Researcher: The target is a RidA family protein from Paracoccaceae, possibly just one domain of it.

Target sequence: MGPAPLSPAVVIEDFVYLSGQVGIDPATGKIVEGGIEEQTRQTMENIKALLAAEGLTPDHVVKSLCFITDVANFTAMNGVYKTYFADPKPARSTVGIVLADPTLLVEIEVIAHRRAA

Starting minibinder: GKKIEIAEYPSGNRVYVVIQPPEIIGGKKVLEVVLAIRDKDNKLLHAGLITVPFKEYKDDEEAKKELKKIAEEKWPEVLKKYQ

In silico complex, binder last:
Amino acid sequence: MGPAPLSPAVVIEDFVYLSGQVGIDPATGKIVEGGIEEQTRQTMENIKALLAAEGLTPDHVVKSLCFITDVANFTAMNGVYKTYFADPKPARSTVGIVLADPTLLVEIEVIAHRRAA
Amino acid sequence: GKKIEIAEYPSGNRVYVVIQPPEIIGGKKVLEVVLAIRDKDNKLLHAGLITVPFKEYKDDEEAKKELKKIAEEKWPEVLKKYQ
């Protein structure tokens, strides 16, 4: 229905692939106020919501890619990110990049597996 | 999570709420609820999480009535987009 050239989630067998999520309030489509911690929190809440719509929790996440626009934000992003995962943590890469909207500070994408938890 | 369909639109899109286990956020007990919108082929179009005051609903009919109202109040533009 929406015109975006992407799917929020793609399910193939036991795998669930999520599009990258950003600090946008899904109710308004607007970037949340605040800095890296608030944007990371909203990003992880968006991931959690997509997982829940597919019957999953963060415990099912096996891989994440974290993209930050300023590597100085790494510790602050981690502080929020880590509260969403129990051990064992998903495999992860984190890289510094440029995002199309300069007010976005973080994007995180995950891959989940139904039998991982 | 308990899944409750709260609307089916002429487009064939259907709106669900998925009730999550309660959480303690900021020292307050809350209910986390996921709004999910799927198309006629059951593909996920949209999902978002809201927190509402904790409540134990008497049955699914009460939950549907109250959560539909909350979804319409918090997500009017999203719901309109997918009608």

Modeller: All structures and binding effects here come from computation, not measurement.

Researcher: The first trial changes the binder's N to R at position 13, E to W at 32 and R to K at 38. N13 has no steady target contact, E32 forms a salt bridge with target K48, and R38 bonds to target E54 and the A53 backbone. I'm worried this might wreck binding. Should I be?

Modeller: Yes, binding is predicted to worsen greatly, with no reliable placement on the target. Disturbing both charged anchors could explain it, but no single substitution can be blamed. The starting design remains the baseline.

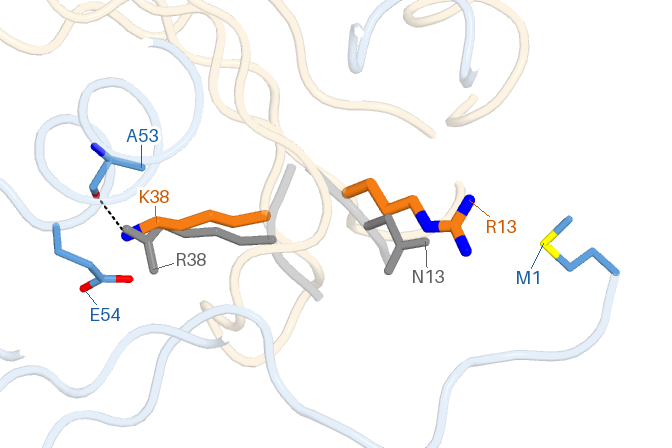
R to K at 38 and N to R at 13, with target M1, A53 and E54; in close-ups, old side chains are gray, new ones orange and target residues blue. These views use one predicted model apiece and draw its polar contacts as dashes; the description keeps to bonds found in a majority of the models.

Researcher: Binder W75 sits in a loop against target A27. Should I expect W to Y at position 75 to boost binding?

Modeller: Yes, a boost is predicted. Y75 rests on target P26 as well as A27. Aromatic rings stack well on proline, and the smaller ring probably fits this target loop better. Y75 joins the baseline.

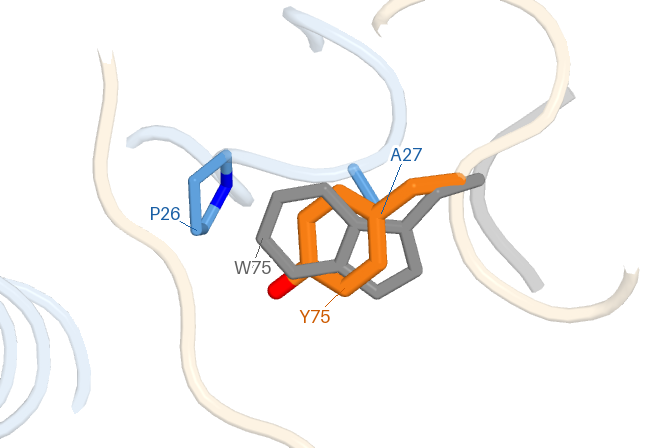
W to Y at 75, with target P26 and A27.

Researcher: Is combining L to R at position 44, L to I at 45 and G to L at 48 harmful or helpful? Binder L44 lies against target A53, L45 grazes target P8, and G48 grazes target P26 and A49.

Modeller: Very harmful, apparently: the prediction finds no dependable binding arrangement. A charge on a nonpolar patch, or bulk where glycine left room, could be responsible, but the effects can't be separated.

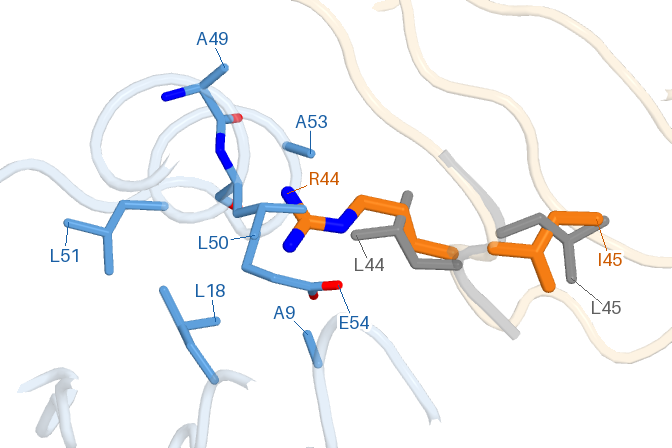
L to R at 44 and L to I at 45, overlaid on the earlier design's pose, with target A9, L50, A53 and E54.

Researcher: Binder H46, on a strand, touches target P26 and hydrogen-bonds to its backbone. Is binding diminished with H to F at position 46?

Modeller: No, predicted binding is about the same. F46 still covers P26 but cannot make the hydrogen bond, and binder V78 leaves target A27. Perhaps new contacts compensate: binder Q20 reaches target A52 and the L56 backbone, and binder E23 pairs with target K48. The baseline keeps H46.

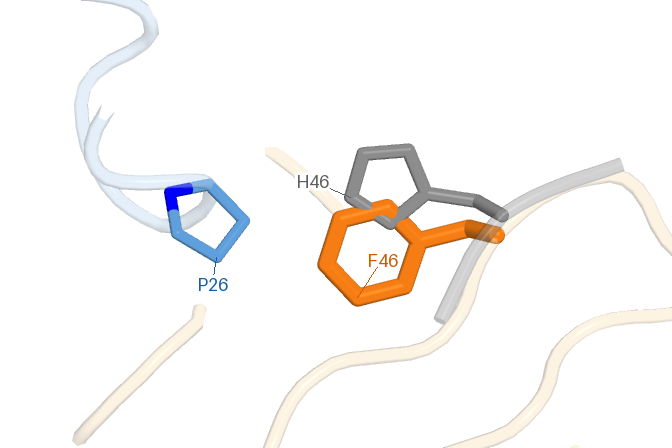
H to F at 46, with target P26.

Researcher: Binder V18, also on a strand, only brushes target A52. With V to I at position 18, would the binder lose grip?

Modeller: No, its grip is expected to tighten. I18 settles against A53 on the target's helix, so the extra carbon plausibly closes a small nonpolar gap. I18 is carried forward.

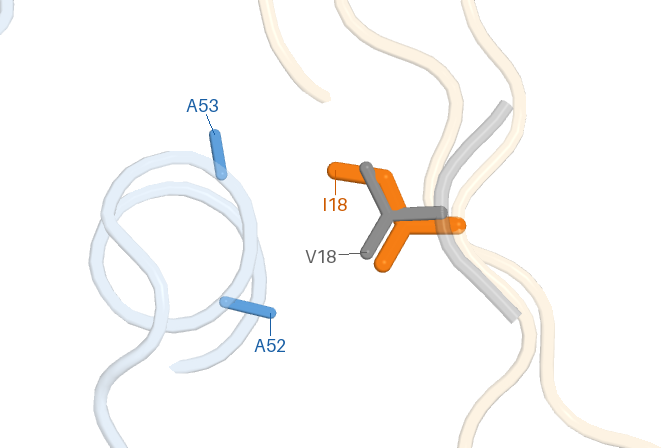
V to I at 18, with target A52 and A53.

Researcher: Would L to K at position 44, A to D at 47 and V to I at 78 disrupt binding? Binder L44 meets target A53, A47 nestles against target A49 and L50, and V78 meets target A27.

Modeller: Yes, severe disruption is predicted, and no trustworthy complex emerges. Burying charges against alanine and leucine is costly, which makes K44 and D47 suspects, though neither is isolated here.

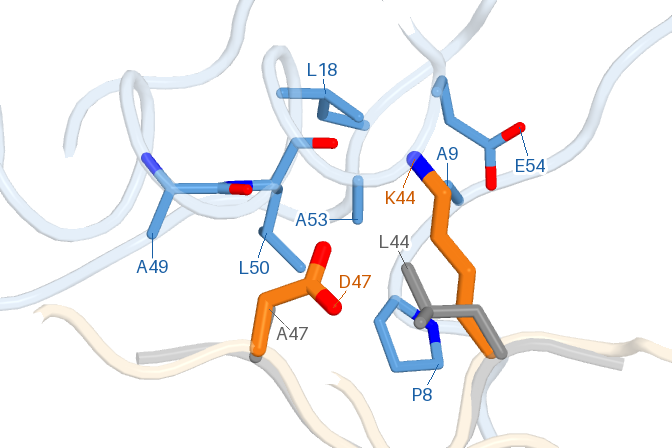
A to D at 47 and L to K at 44, overlaid on the earlier design's pose, with target A49, L50 and A53.

Researcher: Next come L to I at position 44, G to S at 48 and Y to W at 75. Binder L44 touches target A53, G48 skims target P26 and A49, and Y75 covers target P26 and A27. Should I worry about binding?

Modeller: No, the prediction leaves binding roughly alone. I44 shifts to target P8 and L50, while S48 and W75 make only glancing contact. Binder H46 loses its hydrogen bond, but binder I18 and Q20 gain target A52, and Q20 bonds to the target's L56 backbone. Gains and losses may cancel. The baseline stands.

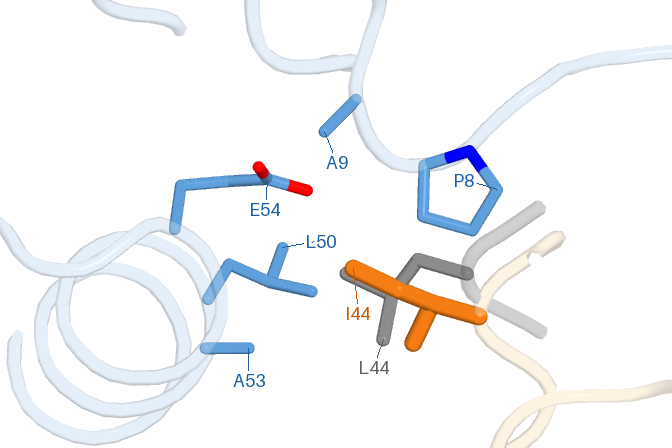
L to I at 44, with target P8, L50 and A53.

Researcher: Binder V34 faces target A49 and A52 from a strand. Should I expect a boost from V to I at position 34?

Modeller: No, expect essentially no change. I34 touches the same alanines, so the added carbon seems to be tolerated without buying anything. V34 stays.

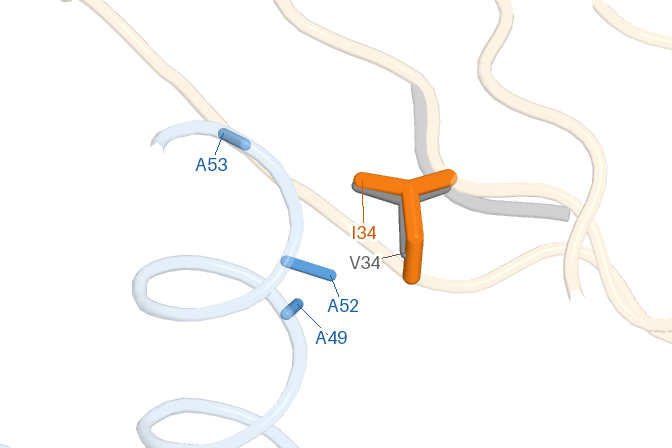
V to I at 34, with target A49, A52 and A53.

Researcher: Binder V78, in a helix, leans on target A27. Is V to A at position 78 harmful or helpful?

Modeller: Harmful, according to the prediction. A78 has no lasting contact with the target, probably because alanine is too short to reach that loop. The baseline keeps V78.

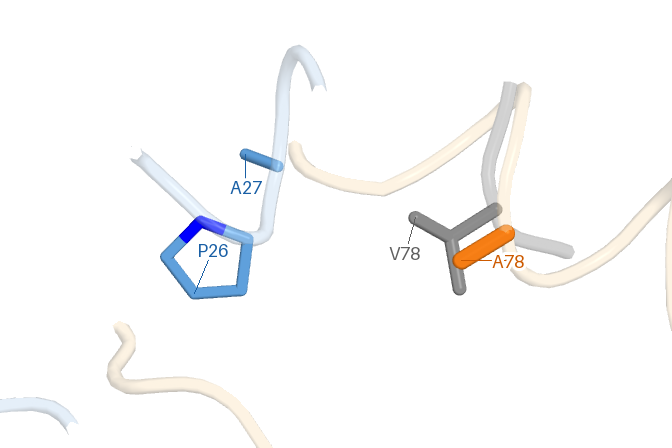
V to A at 78, with target P26 and A27.

Researcher: Binder E32 pairs with target K48 but also sits near the like-charged target E45. Is binding diminished with E to F at position 32?

Modeller: Yes, it is predicted to weaken. F32 hardly reaches K48. The salt bridge seems to be worth more than any relief from repulsion, so E32 stays.

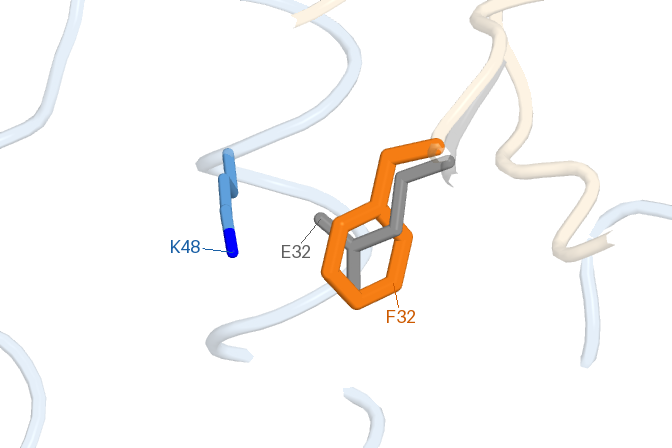
E to F at 32, with target K48.

Researcher: Binder L45 just grazes target P8. If L to I at position 45 were made alone, would the grip loosen?

Modeller: No, the modelled grip stays about the same, and I45 grazes P8 too. This suggests that the other substitutions, or the combination, caused the earlier collapse involving I45. The baseline is unchanged.

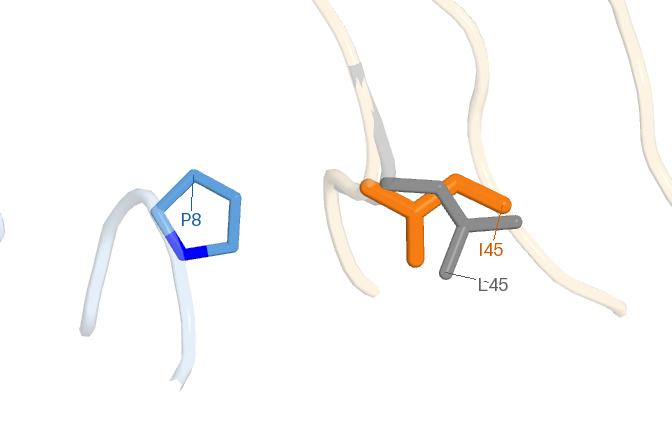
L to I at 45, with target P8.

Researcher: Binder R38 forms a salt bridge with target E54 and a hydrogen bond to the target's A53 backbone. Would R to E at position 38 disrupt binding?

Modeller: Yes, weaker binding is predicted. E38 loses both interactions and only skims A53. Glutamate cannot donate a hydrogen bond to a backbone carbonyl, and it presumably repels E54. R38 is retained.

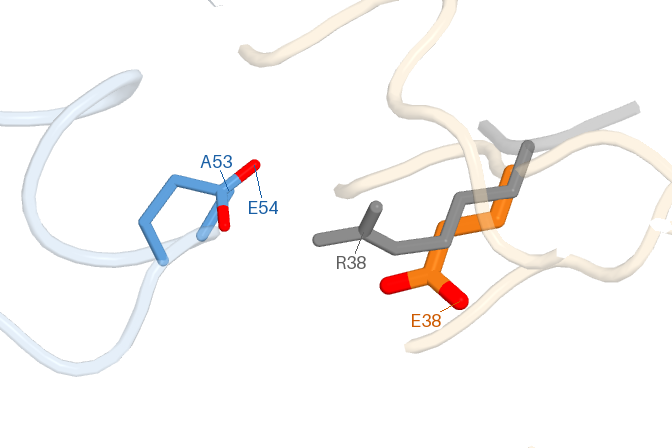
R to E at 38, with target A53 and E54.

Researcher: Now take I to W at position 18, A to F at 47 and Y to W at 75. Binder I18 touches target A53, A47 touches target A49 and L50, and Y75 touches target P26 and A27. Am I right to worry about binding?

Modeller: Yes, binding is predicted to be far worse, with no credible docked structure. W75 has appeared in well-defined complexes, so crowding of the target's helix by W18 or F47 is the likelier cause, though the trial can't say which.

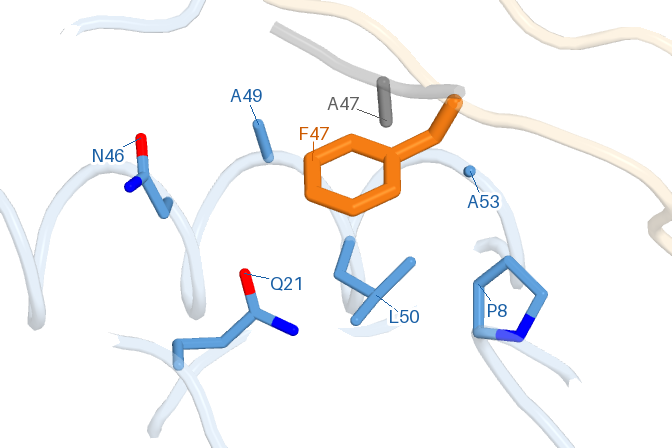
A to F at 47, with target P8, N46, A49 and L50.

Researcher: Binder K74, in a helix, makes only faint contact with target A27. Should I expect K to P at position 74 to boost binding?

Modeller: No, expect a decline. P74 is just as marginal. Binder H46 loses its hydrogen bond while I18 and Q20 gain contacts, but that same exchange costs nothing overall in an earlier trial, so contacts don't explain this. Proline may strain the helix just before Y75. K74 stays.

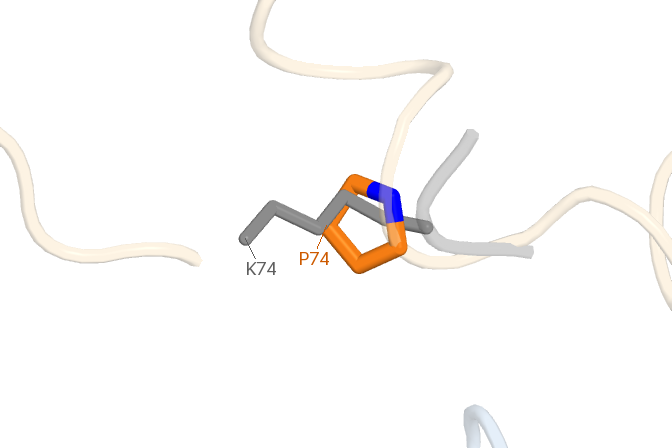
K to P at 74, with no target residue near enough to draw.

Researcher: Is combining I to V at position 18, G to D at 26 and V to A at 34 harmful or helpful? Binder I18 rests on target A53, G26 is in a loop with no steady target contact, and V34 rests on target A49 and A52.

Modeller: Helpful, the prediction says. V18 and A34 touch the target only lightly, and D26 makes no steady contact. However, binder Q20 gains target A52 and a hydrogen bond to the L56 backbone, and binder P21 meets target T57. Smaller side chains may let the binder's loop settle closer, but no one substitution earns the credit. All three enter the baseline, undoing the earlier change at 18.

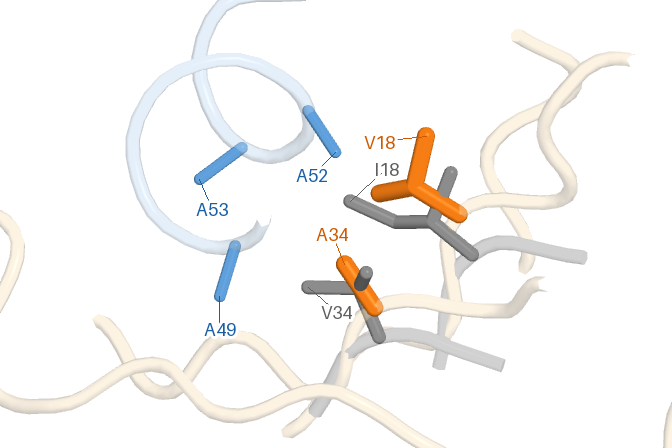
V to A at 34 and I to V at 18, with target A49, A52 and A53.

Researcher: Binder V78 still leans on target A27. Is binding diminished with V to I at position 78 alone?

Modeller: Yes, diminished in the prediction. I78 keeps A27, and binder V18 and A34 even gain contact with target A52, so the contacts offer no explanation. Since alanine also does worse, valine may simply be the best-fitting size, and it stays.

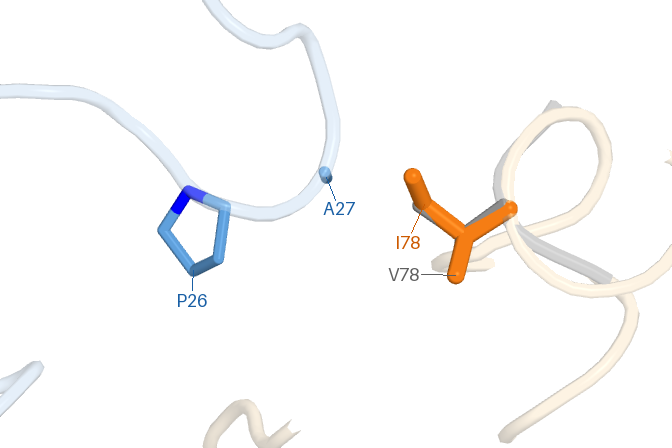
V to I at 78, with target P26 and A27.

Researcher: Binder E23 and E32 both pair with target K48, and binder L44 lies on target A53. With E to D at position 23, E to K at 32 and L to A at 44, would the binder lose grip?

Modeller: Yes, its grip is expected to loosen greatly. D23 loses steady contact, K32 puts a positive charge beside K48, and A44 only brushes target P8 and A9. Binder A34 gains target A52, but binder Q20 loses its hydrogen bond, P21 leaves target T57 and L49 leaves target E45. The lost salt bridges probably matter, though their share is unknown.

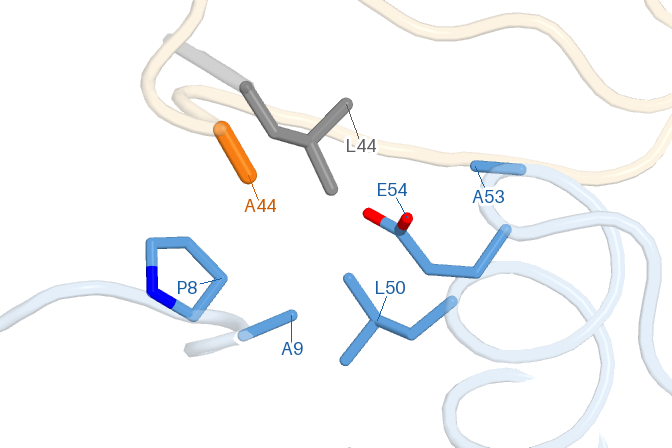
L to A at 44, with target P8, A9, L50 and A53.

Researcher: Which design is best overall?

Modeller: The current baseline, carrying G to D at position 26, V to A at 34 and W to Y at 75. It is predicted to bind far better than the start, with a confidently modelled interface.

Final sequence: GKKIEIAEYPSGNRVYVVIQPPEIIDGKKVLEVALAIRDKDNKLLHAGLITVPFKEYKDDEEAKKELKKIAEEKYPEVLKKYQ

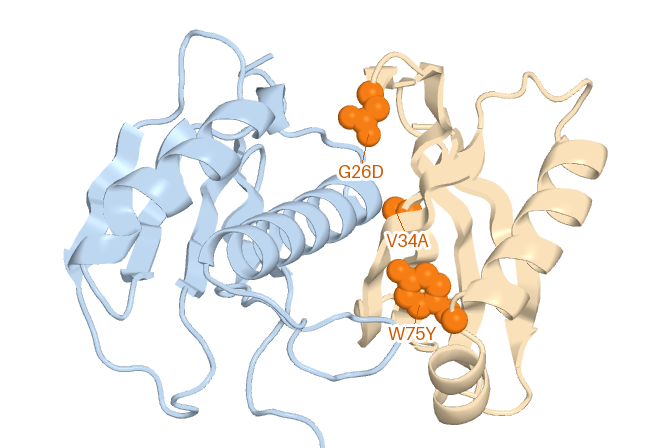
The final complex, with the target pale blue, the binder pale orange and side chains that differ from the start as orange spheres.

Researcher: So what does this target want from a binder?

Modeller: The predictions favor a close nonpolar fit along the target's alanine-rich helix, flanked by complementary charges. On the binder, that means small A47 against target A49 and L50, aliphatic side chains at 44 and 49, and compact ones at 18 and 34. Acidic binder E23 and E32 suit target K48, while binder R38 suits target E54 and the A53 backbone.

At the target's P26 and A27 loop, they favor binder Y75, a ring at 46 and valine at 78. Binder Q20 and P21 extend the interface to target L56 and T57.

They disfavor removing or reversing the charges at binder 32 and 38, resizing V78, and proline at 74. Charges at 44 or 47 and large rings at 18 or 47 also look risky, though that evidence comes only from combined substitutions.